# Nanobody contacts on an Acidobacteriota phosphatase domain

This site asks a binder to cover small nonpolar patches set among charged side chains, across a helix, neighbouring strands and loops with exposed backbone. The target is a phosphotyrosine protein phosphatase I domain-containing protein from an Acidobacteriota bacterium, and the binder is a nanobody (VHH). All structures and binding effects described here are inferred by computation, and none has been measured.

Target sequence: MKEILFLCQHGGAKSVIAASHFNRVAAERGLPFVATAAAAEDPYDTVPAPVADYLHREGTDVRELTPHHVAPEEIETAARIITIGCDLSGAHERWDDVPAASEDLEGSVVAIRRHVERLAEDLDGDR

Starting nanobody: QVQLVESGGGLVQTGGSLRLSCAASGRTISDFAMGWFRQAPGKEREFVSSILMKQGFKFYANSVKGRFTISRDNAKNTVYLQMNSLKAEDTAVYYCAAGREGSLSLFKAEGYDYWGQGTQVTVSS

The two are predicted to dock like this:
């Protein structure tokens, strides 16, 4: 099983939304990938309630997920590394057009879903 | 090798609650995908809930979200399914399943390598 690493600044919002959507899409399509969310900077203590509530309505529960700072091992083993509004040297993709979830959660979700769909299609072709 | 043993099933009235347990042995499950499936008579086994043990994401079928909660106790190498607000259509044999992290399909039985024997849940009105 190959790993996809999503990073955002604090690892509690955009990266969690992306990893949640990707894991659902990958499972539905039988793609041999699993996604992890992590922080490029100081991680939040918990996923923000609005994000967790949104994902719970979709059938994904992240309320007990603890955001973490990205580990060197995660970077070294990831098949793809995607940054969402943050920087990491060596990232494979950068999604810089995603609004902050705290300011526009619906817009953030829509943008992330579009990117995840395209990523999943690319990975399906790479199998 | 992983062996899975479910427990906690039984007879309960509509609106009641049950907590199922799935104890794993042979290997720690901290990097597995763990799932709950159920099978009613004459039907195919259907997805109920799953958890990516390493990443912490939990997933629920639409028919149970808001009523069922999957959880874990890594020290006991065990996952749980808390079932609240039970309905007659929840009547089934419930199976615990384990697959290596990110099994190809978290929502389908084919994505899991190890299975328990099942525990009967019967919801009467």
């Amino acid at each position: 099983m190959k790993e996809i690493l999503f990073l955002c600044q604090h690892g509690g919002a955009k990266s969690v939304i992306a990893a949640s959507h990707f894991n659902r899409v990958a499972a539905e399509r039988g793609l041999p990938f699993v996604a992890t969310a992590a922080a490029a900077e100081d991680p939040y203590d918990t996923v923000p309630a609005p994000v967790a509530d949104y994902l719970h309505r979709e059938g994904t529960d992240v309320r007990e997920l603890t955001p973490h700072h990205v580990a060197p091992e995660e970077i070294e083993t990831a098949a793809r590394i995607i940054t969402i509004g943050c920087d990491l040297s060596g990232a494979h993709e950068r999604w810089d057009d995603v609004p902050a979830a705290s300011e526009d959660l619906e817009g953030s979700v829509v943008a992330i879903r579009r990117h995840v769909e395209r990523l999943a299609e690319d990975l399906d072709g790479d199998r | 090798q992983v062996q899975l043993v479910e427990s906690g099933g039984g007879l309960v009235q509509t609106g009641g609650s049950l907590r199922l347990s799935c104890a794993a042995s042979g290997r720690t499950i901290s990097d597995f995908a763990m799932g709950w499936f159920r099978q009613a008579p004459g039907k195919e086994r259907e997805f109920v809930s799953s958890i990516l043990m390493k990443q912490g994401f939990k997933f629920y079928a639409n028919s149970v979200k808001g009523r069922f909660t999957i959880s874990r106790d890594n020290a006991k190498n065990t996952v749980y399914l808390q079932m609240n607000s039970l309905k007659a259509e929840d009547t089934a044999v419930y199976y615990c399943a384990a697959g290596r992290e990110g099994s190809l399909s978290l929502f389908k039985a084919e994505g899991y390598d190890y299975w328990g024997q099942g525990t009967q849940v019967t919801v009467s009105s």

Residues are numbered sequentially along each chain, without an antibody numbering scheme. Each mutant is built on and compared with the template, meaning the best design so far.

## CDR2 and CDR3 along the target helix

Glu101→Ala/Leu106→Met/Gly111→Asp, all in CDR3, is predicted to bind worse. In the template, binder Glu101 sits near the like charge of target Glu3, Leu106 rests against target Ala27, and Gly111 has no consistent partner. Removing the repulsion might be expected to help, but the mutant cannot be placed reliably on the target, so the cost cannot be traced to one change.

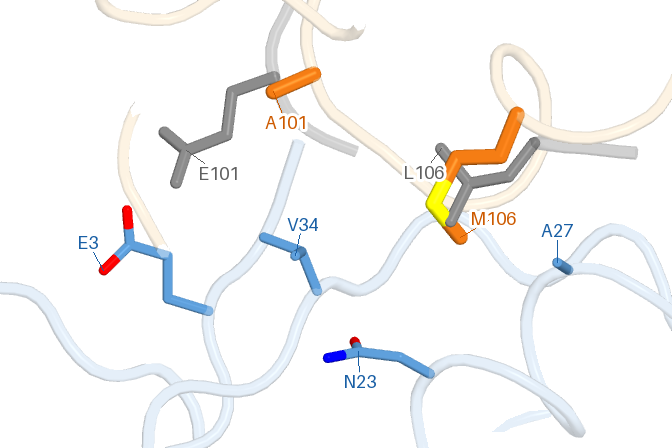
Leu106→Met and Glu101→Ala near target Glu3, Asn23, Ala27 and Val34, with old side chains in gray, new ones in orange and target residues in blue. The close-ups each come from a single predicted structure, whose polar contacts are dashed; the text counts only contacts that most of the models share.

With Phe57→Ile/Leu106→Ile, predicted affinity decreases sharply. Phe57 of CDR2 spans target Ala19 and Ser20 on the helix and Val62 and Leu65 in a loop. Isoleucine is also hydrophobic, but may be too small to bridge them. No dependable binding mode emerges, and the altered branching at binder position 106, beside target Ala27, could also contribute.

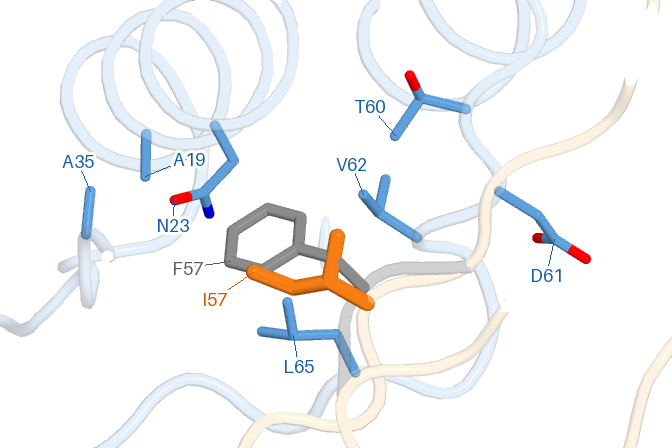
Phe57→Ile, overlaid on the template's pose, among target Ala19, Asn23, Val62 and Leu65.

Leu104→Thr/Phe107→His is strongly disfavored by the calculation. In the template's CDR3, Leu104 lies against target Pro32, and Phe107 covers target Arg24, Ala27 and Glu28. Both replacements are smaller and more polar, which probably weakens this packing, although the mutant's position is too uncertain to show it.

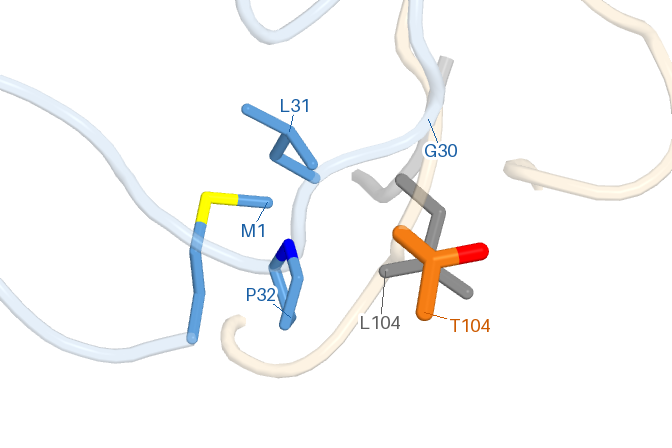
Leu104→Thr beside target Met1, Gly30, Leu31 and Pro32.

## CDR2 and the acidic loop

Predicted affinity decreases for Lys58→His/Ser103→Met. Binder Lys58 in CDR2 lies against target Asp61, hydrogen-bonds to it backbone to backbone, and forms a salt bridge with target Glu64. Ser103 in CDR3 only grazes target Met1. Histidine, shorter and mostly neutral, is unlikely to keep the salt bridge, but without a reliable model of the complex the cause stays open.

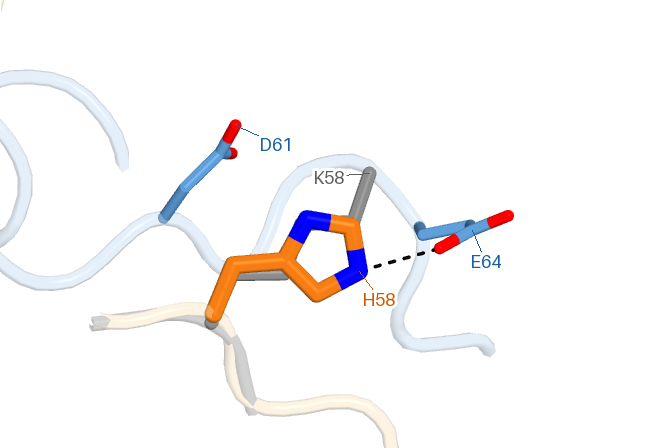
Lys58→His next to target Asp61 and Glu64.

Leu52→Gly/Lys58→Glu/Ser105→Asp is predicted to bind much worse. Glycine removes a CDR2 side chain that meets target Asn23 and Val34, and glutamate brings negative charge toward target Asp61 and Glu64. Aspartate cannot stand in for the Ser105 hydroxyl as a hydrogen-bond donor to the backbone of target Ala27. Any of these could explain why the mutant finds no well-defined orientation.

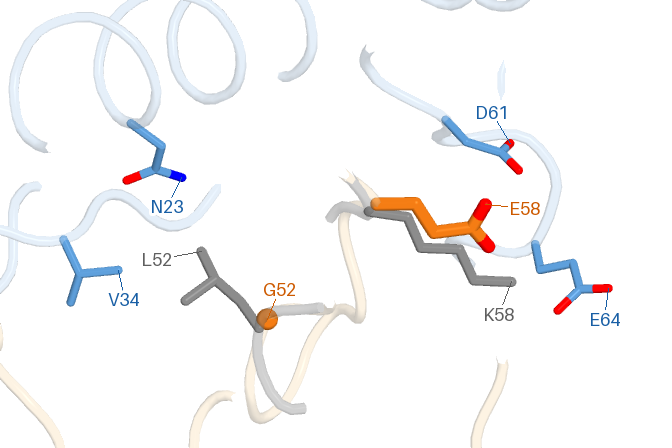
Lys58→Glu and Leu52→Gly, overlaid on the template's pose, with target Asn23, Val34, Asp61 and Glu64.

The calculation strongly disfavors Gln55→Leu/Lys58→Arg. Gln55 of CDR2 makes only light contact with target Val34, Ala35, Thr36 and Leu65, and arginine preserves the positive charge facing target Glu64. The template's contacts do not explain so large a loss, and the mutant yields no trustworthy complex.

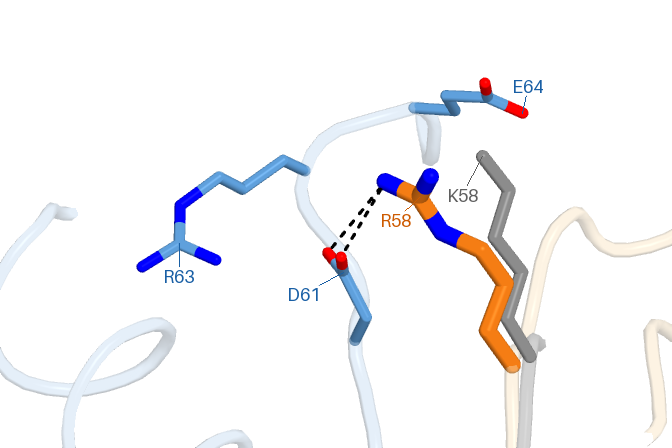
Lys58→Arg near target Asp61, Arg63 and Glu64.

Phe59→Thr/Ser103→Leu/Ser105→Trp brings a large decrease in predicted affinity. Phe59 of CDR2 rests on target Asn23 and Thr60, a span that threonine probably cannot cover. The CDR3 changes add bulk near target Met1 and remove the hydroxyl that bonds to target Ala27. With the mutant's placement unresolved, all three remain suspects.

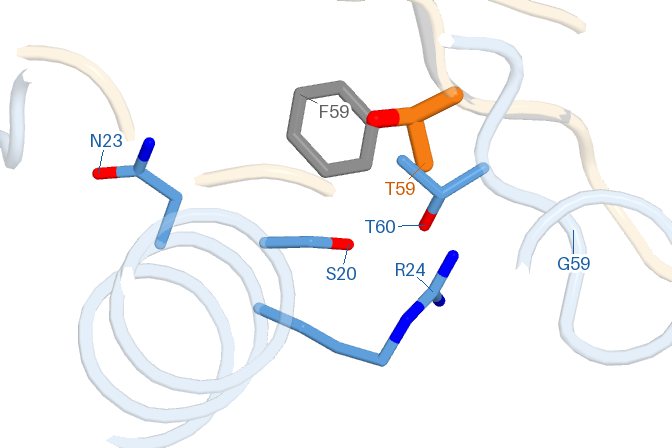
Phe59→Thr, overlaid on the template's pose, with target Asn23, Arg24, Gly59 and Thr60.

Phe32→Tyr/Lys58→Ile is predicted to bind better, and both changes pass into the template. Binder Ile58 keeps the backbone hydrogen bond and the packing with target Asp61 while giving up the salt bridge to target Glu64. Exposed salt bridges often contribute little, and a β-branched residue may steady the extended backbone that pairs with the target. Position 32 in CDR1 has no lasting target contact before or after, but an indirect contribution cannot be excluded.

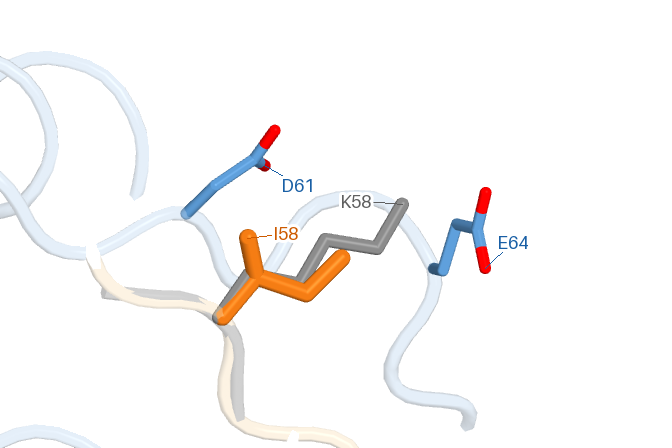
Lys58→Ile beside target Asp61 and Glu64.

## The helix end and neighbouring strands

Leu104→Gly/Leu106→Phe leaves predicted affinity about the same, and the template is kept. Binder Leu104 lies against target Met1 and Pro32, whereas glycine only brushes target Leu31 and Pro32. Phe106 retains the contact with target Ala27 and also reaches Val34. Either the gain offsets the loss, or neither matters much.

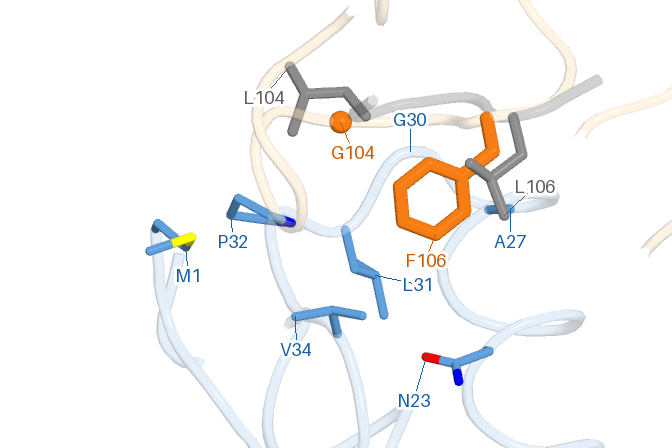
Leu104→Gly and Leu106→Phe with target Met1, Ala27, Leu31, Pro32 and Val34.

For Ser103→Arg/Phe107→Leu, predicted affinity decreases steeply. Leucine may cover target Arg24, Ala27 and Glu28 less well than a flat phenyl ring, a reading that also fits the earlier His107 mutant. However, Arg103 adds bulk and charge where serine hardly reaches target Met1, and there is no credible bound structure to separate the effects.

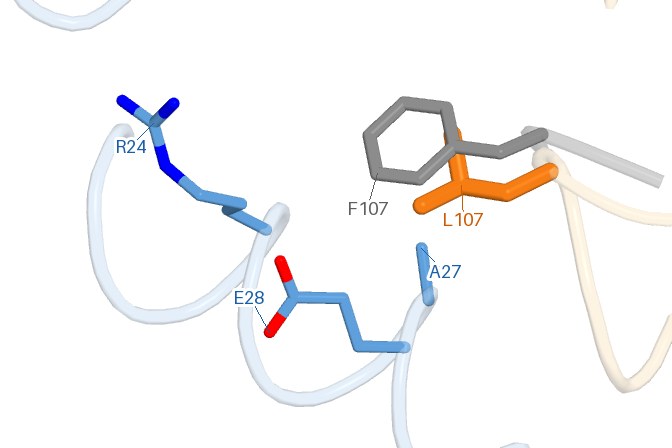
Phe107→Leu against target Arg24, Ala27 and Glu28.

Glu101→Ala/Leu106→Phe is predicted to bind about as well as the template and is not carried forward. Binder Ala101 skims target Met1, as glutamate does, and also Val34, while Phe106 stays on target Ala27. Nearby, binder Ser105 gains packing against target Ala27 and binder Leu104 loses its packing against target Pro32. CDR3 seems to trade small contacts, with no net benefit evident from removing the acid.

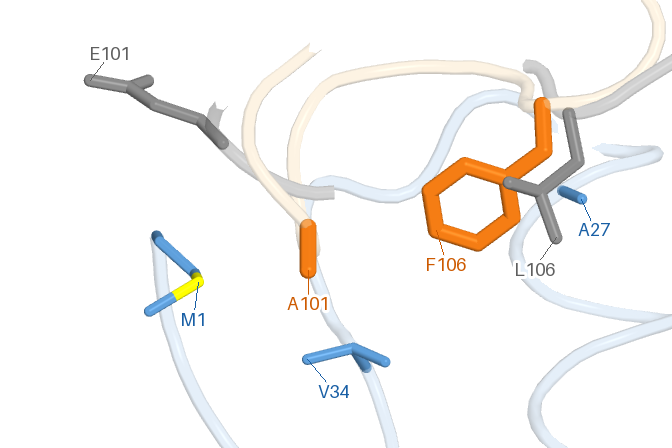
Leu106→Phe and Glu101→Ala near target Met1, Ala27 and Val34.

Phe59→Gln/Glu101→Phe/Gly102→Trp is heavily disfavored by the calculation. In this template Phe59 sits against target Arg24 and Thr60, and glutamine replaces its ring with a flexible polar chain. The two new CDR3 aromatics fall at positions that scarcely touch target Met1, where they might distort the binder's loop. Both explanations are tentative, since the mutant has no clear docking position.

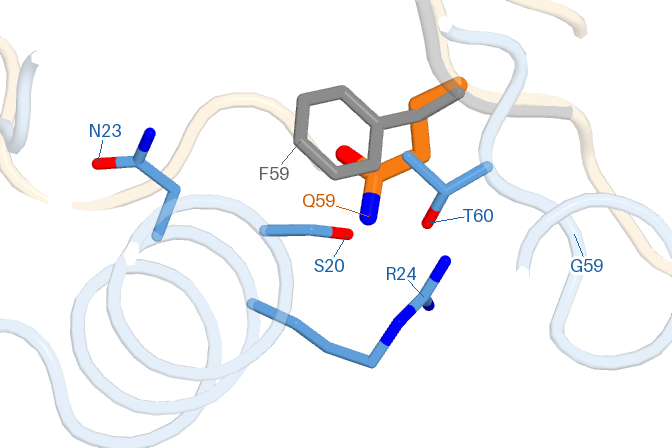
Phe59→Gln, overlaid on the template's pose, with target Asn23, Arg24, Gly59 and Thr60.

With Lys54→Arg/Leu104→Gly/Ser105→Tyr, predicted affinity increases greatly, and this mutant becomes the template. Arg54 in CDR2 keeps the salt bridge to target Glu3. Tyr105 exchanges serine's hydrogen bond to the backbone of target Ala27 for packing against target Arg29 and Gly30 at the helix end. Gly104 gives up target Met1 and Pro32 and lightly touches Ala26, Ala27, Gly30 and Leu31.

The unchanged binder Gln55 also shifts, leaving target Val34 to lie against Ala37 and Leu65 and hydrogen-bond to the Ala37 backbone. Glycine may give CDR3 the freedom to lay the tyrosine over the helix end. It brings no gain in its earlier pairing with Phe106, however, and none of the three changes is tested alone.

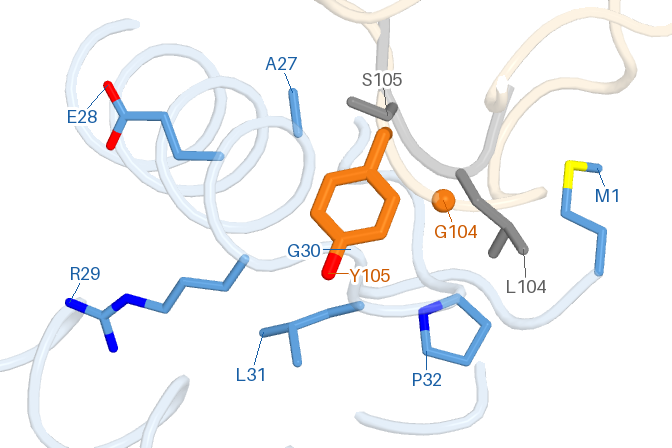
Leu104→Gly and Ser105→Tyr with target Met1, Ala27, Arg29, Gly30 and Pro32.

## The CDR2 face and adjoining CDR3 positions

Leu52→Pro/Arg54→Lys is predicted to bind far worse. The template's Leu52 contacts target Asn23 and its Arg54 pairs with target Glu3, but the mutant has no convincing bound arrangement. Lysine makes the same salt bridge in earlier templates, so proline is the likelier cause: it restricts the backbone and removes an amide hydrogen, which could reshape CDR2.

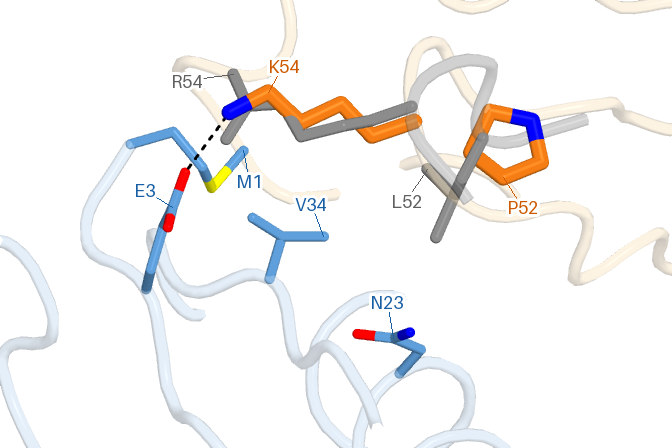
Arg54→Lys and Leu52→Pro near target Met1, Glu3, Asn23 and Val34.

Predicted affinity decreases greatly with Phe59→Ile/Leu106→Val. Binder Phe59 touches target Asn23, Arg24 and Thr60, linking helix and loop, whereas Ile59 meets only the helix, at Asn23 and Ala27. The shorter Val106 loses leucine's contact with target Ala27 and finds no stable replacement. Hydrophobic character alone appears insufficient when the side chains lack reach.

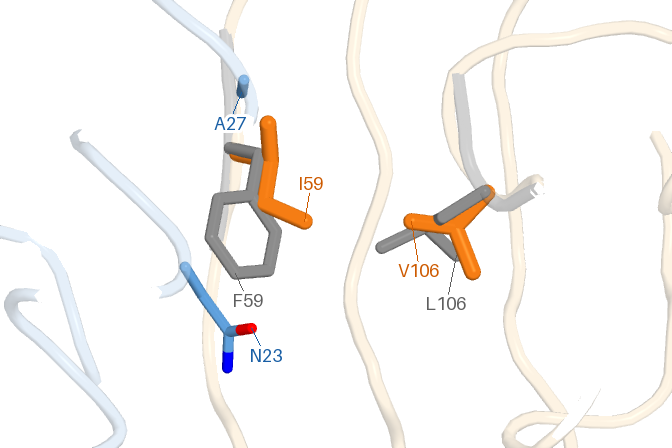
Phe59→Ile and Leu106→Val by target Asn23 and Ala27, with the template overlaid on the mutant's pose.

The calculation strongly disfavors Arg54→Phe/Gly56→Pro/Leu106→Tyr. Binder Phe54 loses the salt bridge and only grazes target Met1, Glu3 and Thr36. Pro56 presses against target Glu64 and Leu65, where glycine has just faint contact with Asp61 and Leu65, and Tyr106 remains on target Ala27. The lost charge pair, or strain from proline in CDR2, plausibly outweighs the added packing.

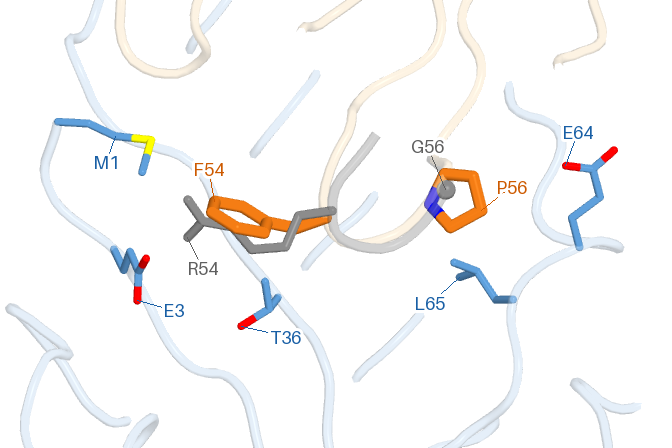
Arg54→Phe and Gly56→Pro with target Met1, Glu3, Thr36, Glu64 and Leu65.

Ile58→Lys/Tyr105→Asp/Leu106→Tyr is predicted to bind much worse. It restores lysine beside target Asp61, removes the ring covering target Arg29 and Gly30, and enlarges the residue on target Ala27. Aspartate could in principle pair with that arginine, but it offers little packing surface and target Glu28 is close by. The complex is too poorly defined to apportion the loss.

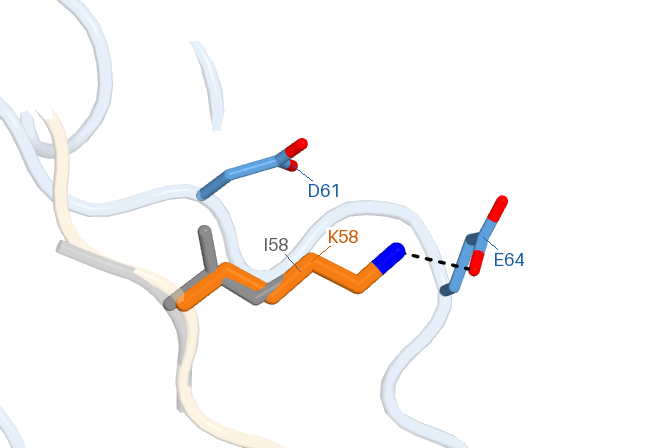
Ile58→Lys next to target Asp61 and Glu64.

For Leu52→Ile/Tyr105→Ser/Leu106→Phe, predicted affinity decreases sharply. No reliable placement is found. Phe106 is tolerated on target Ala27 in earlier mutants, so suspicion falls more on the new β-branch beside target Asn23 and the lost tyrosine packing at target Arg29 and Gly30. Yet Gly104, Ser105 and Phe106 also occur together in an earlier mutant that docks, so Ile52 may matter considerably.

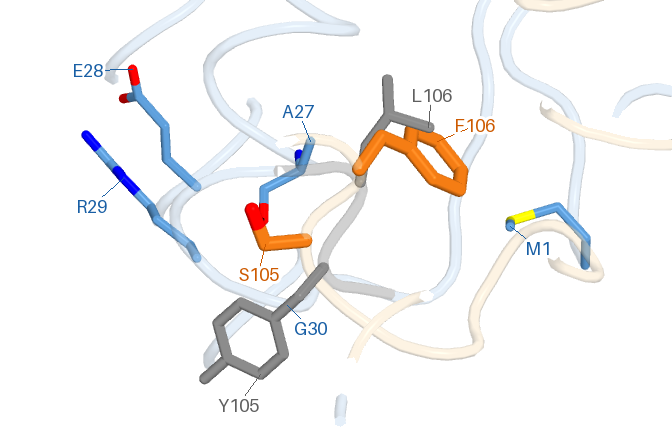
Tyr105→Ser and Leu106→Phe near target Ala27, Glu28, Arg29 and Gly30.

## The whole interface

The best design carries Phe32→Tyr/Lys54→Arg/Lys58→Ile/Leu104→Gly/Ser105→Tyr. It is predicted to bind far better than the starting nanobody, and its interface is modelled with moderate confidence.

Final nanobody: QVQLVESGGGLVQTGGSLRLSCAASGRTISDYAMGWFRQAPGKEREFVSSILMRQGFIFYANSVKGRFTISRDNAKNTVYLQMNSLKAEDTAVYYCAAGREGSGYLFKAEGYDYWGQGTQVTVSS

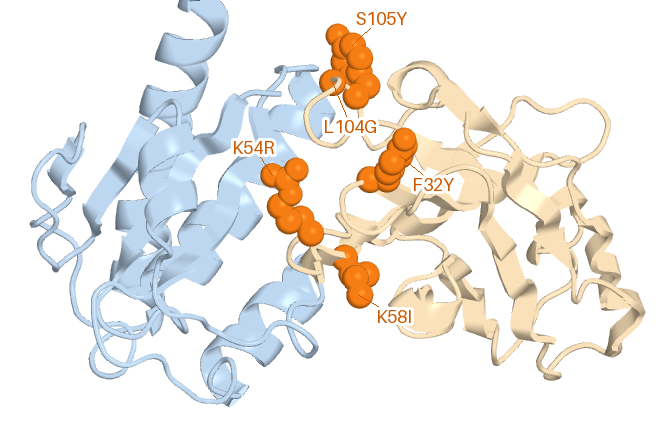
The final complex, with the target in pale blue, the binder in pale orange and side chains that differ from the start as orange spheres.

The predictions favor a binder that lays aromatic rings along the target helix. Binder Phe57 and Phe59 bridge from that helix to the loop holding target Thr60, Val62 and Leu65. Binder Phe107 covers target Arg24, Ala27 and Glu28, and binder Tyr105, with glycine before it, covers the helix end. At binder position 106, leucine or phenylalanine reaches target Ala27, while valine falls short.

Around these rings, the favored design has a positive side chain at position 54 for target Glu3, and Gln55 for the backbone of target Ala37. Binder Ile58 and framework Tyr60 pair their backbones with target Asp61 and Gly59, and framework Lys65 bonds to the backbone of target Arg57. A salt bridge to target Glu64 appears dispensable.

The calculations disfavor mutants with smaller or more polar residues at binder positions 57, 59 or 107, a replacement for Leu52, proline in CDR2, or an acid at 58 or 105. Because every mutant combines changes, these preferences are inferences, best supported at position 59, where each replacement of phenylalanine accompanies a large predicted loss.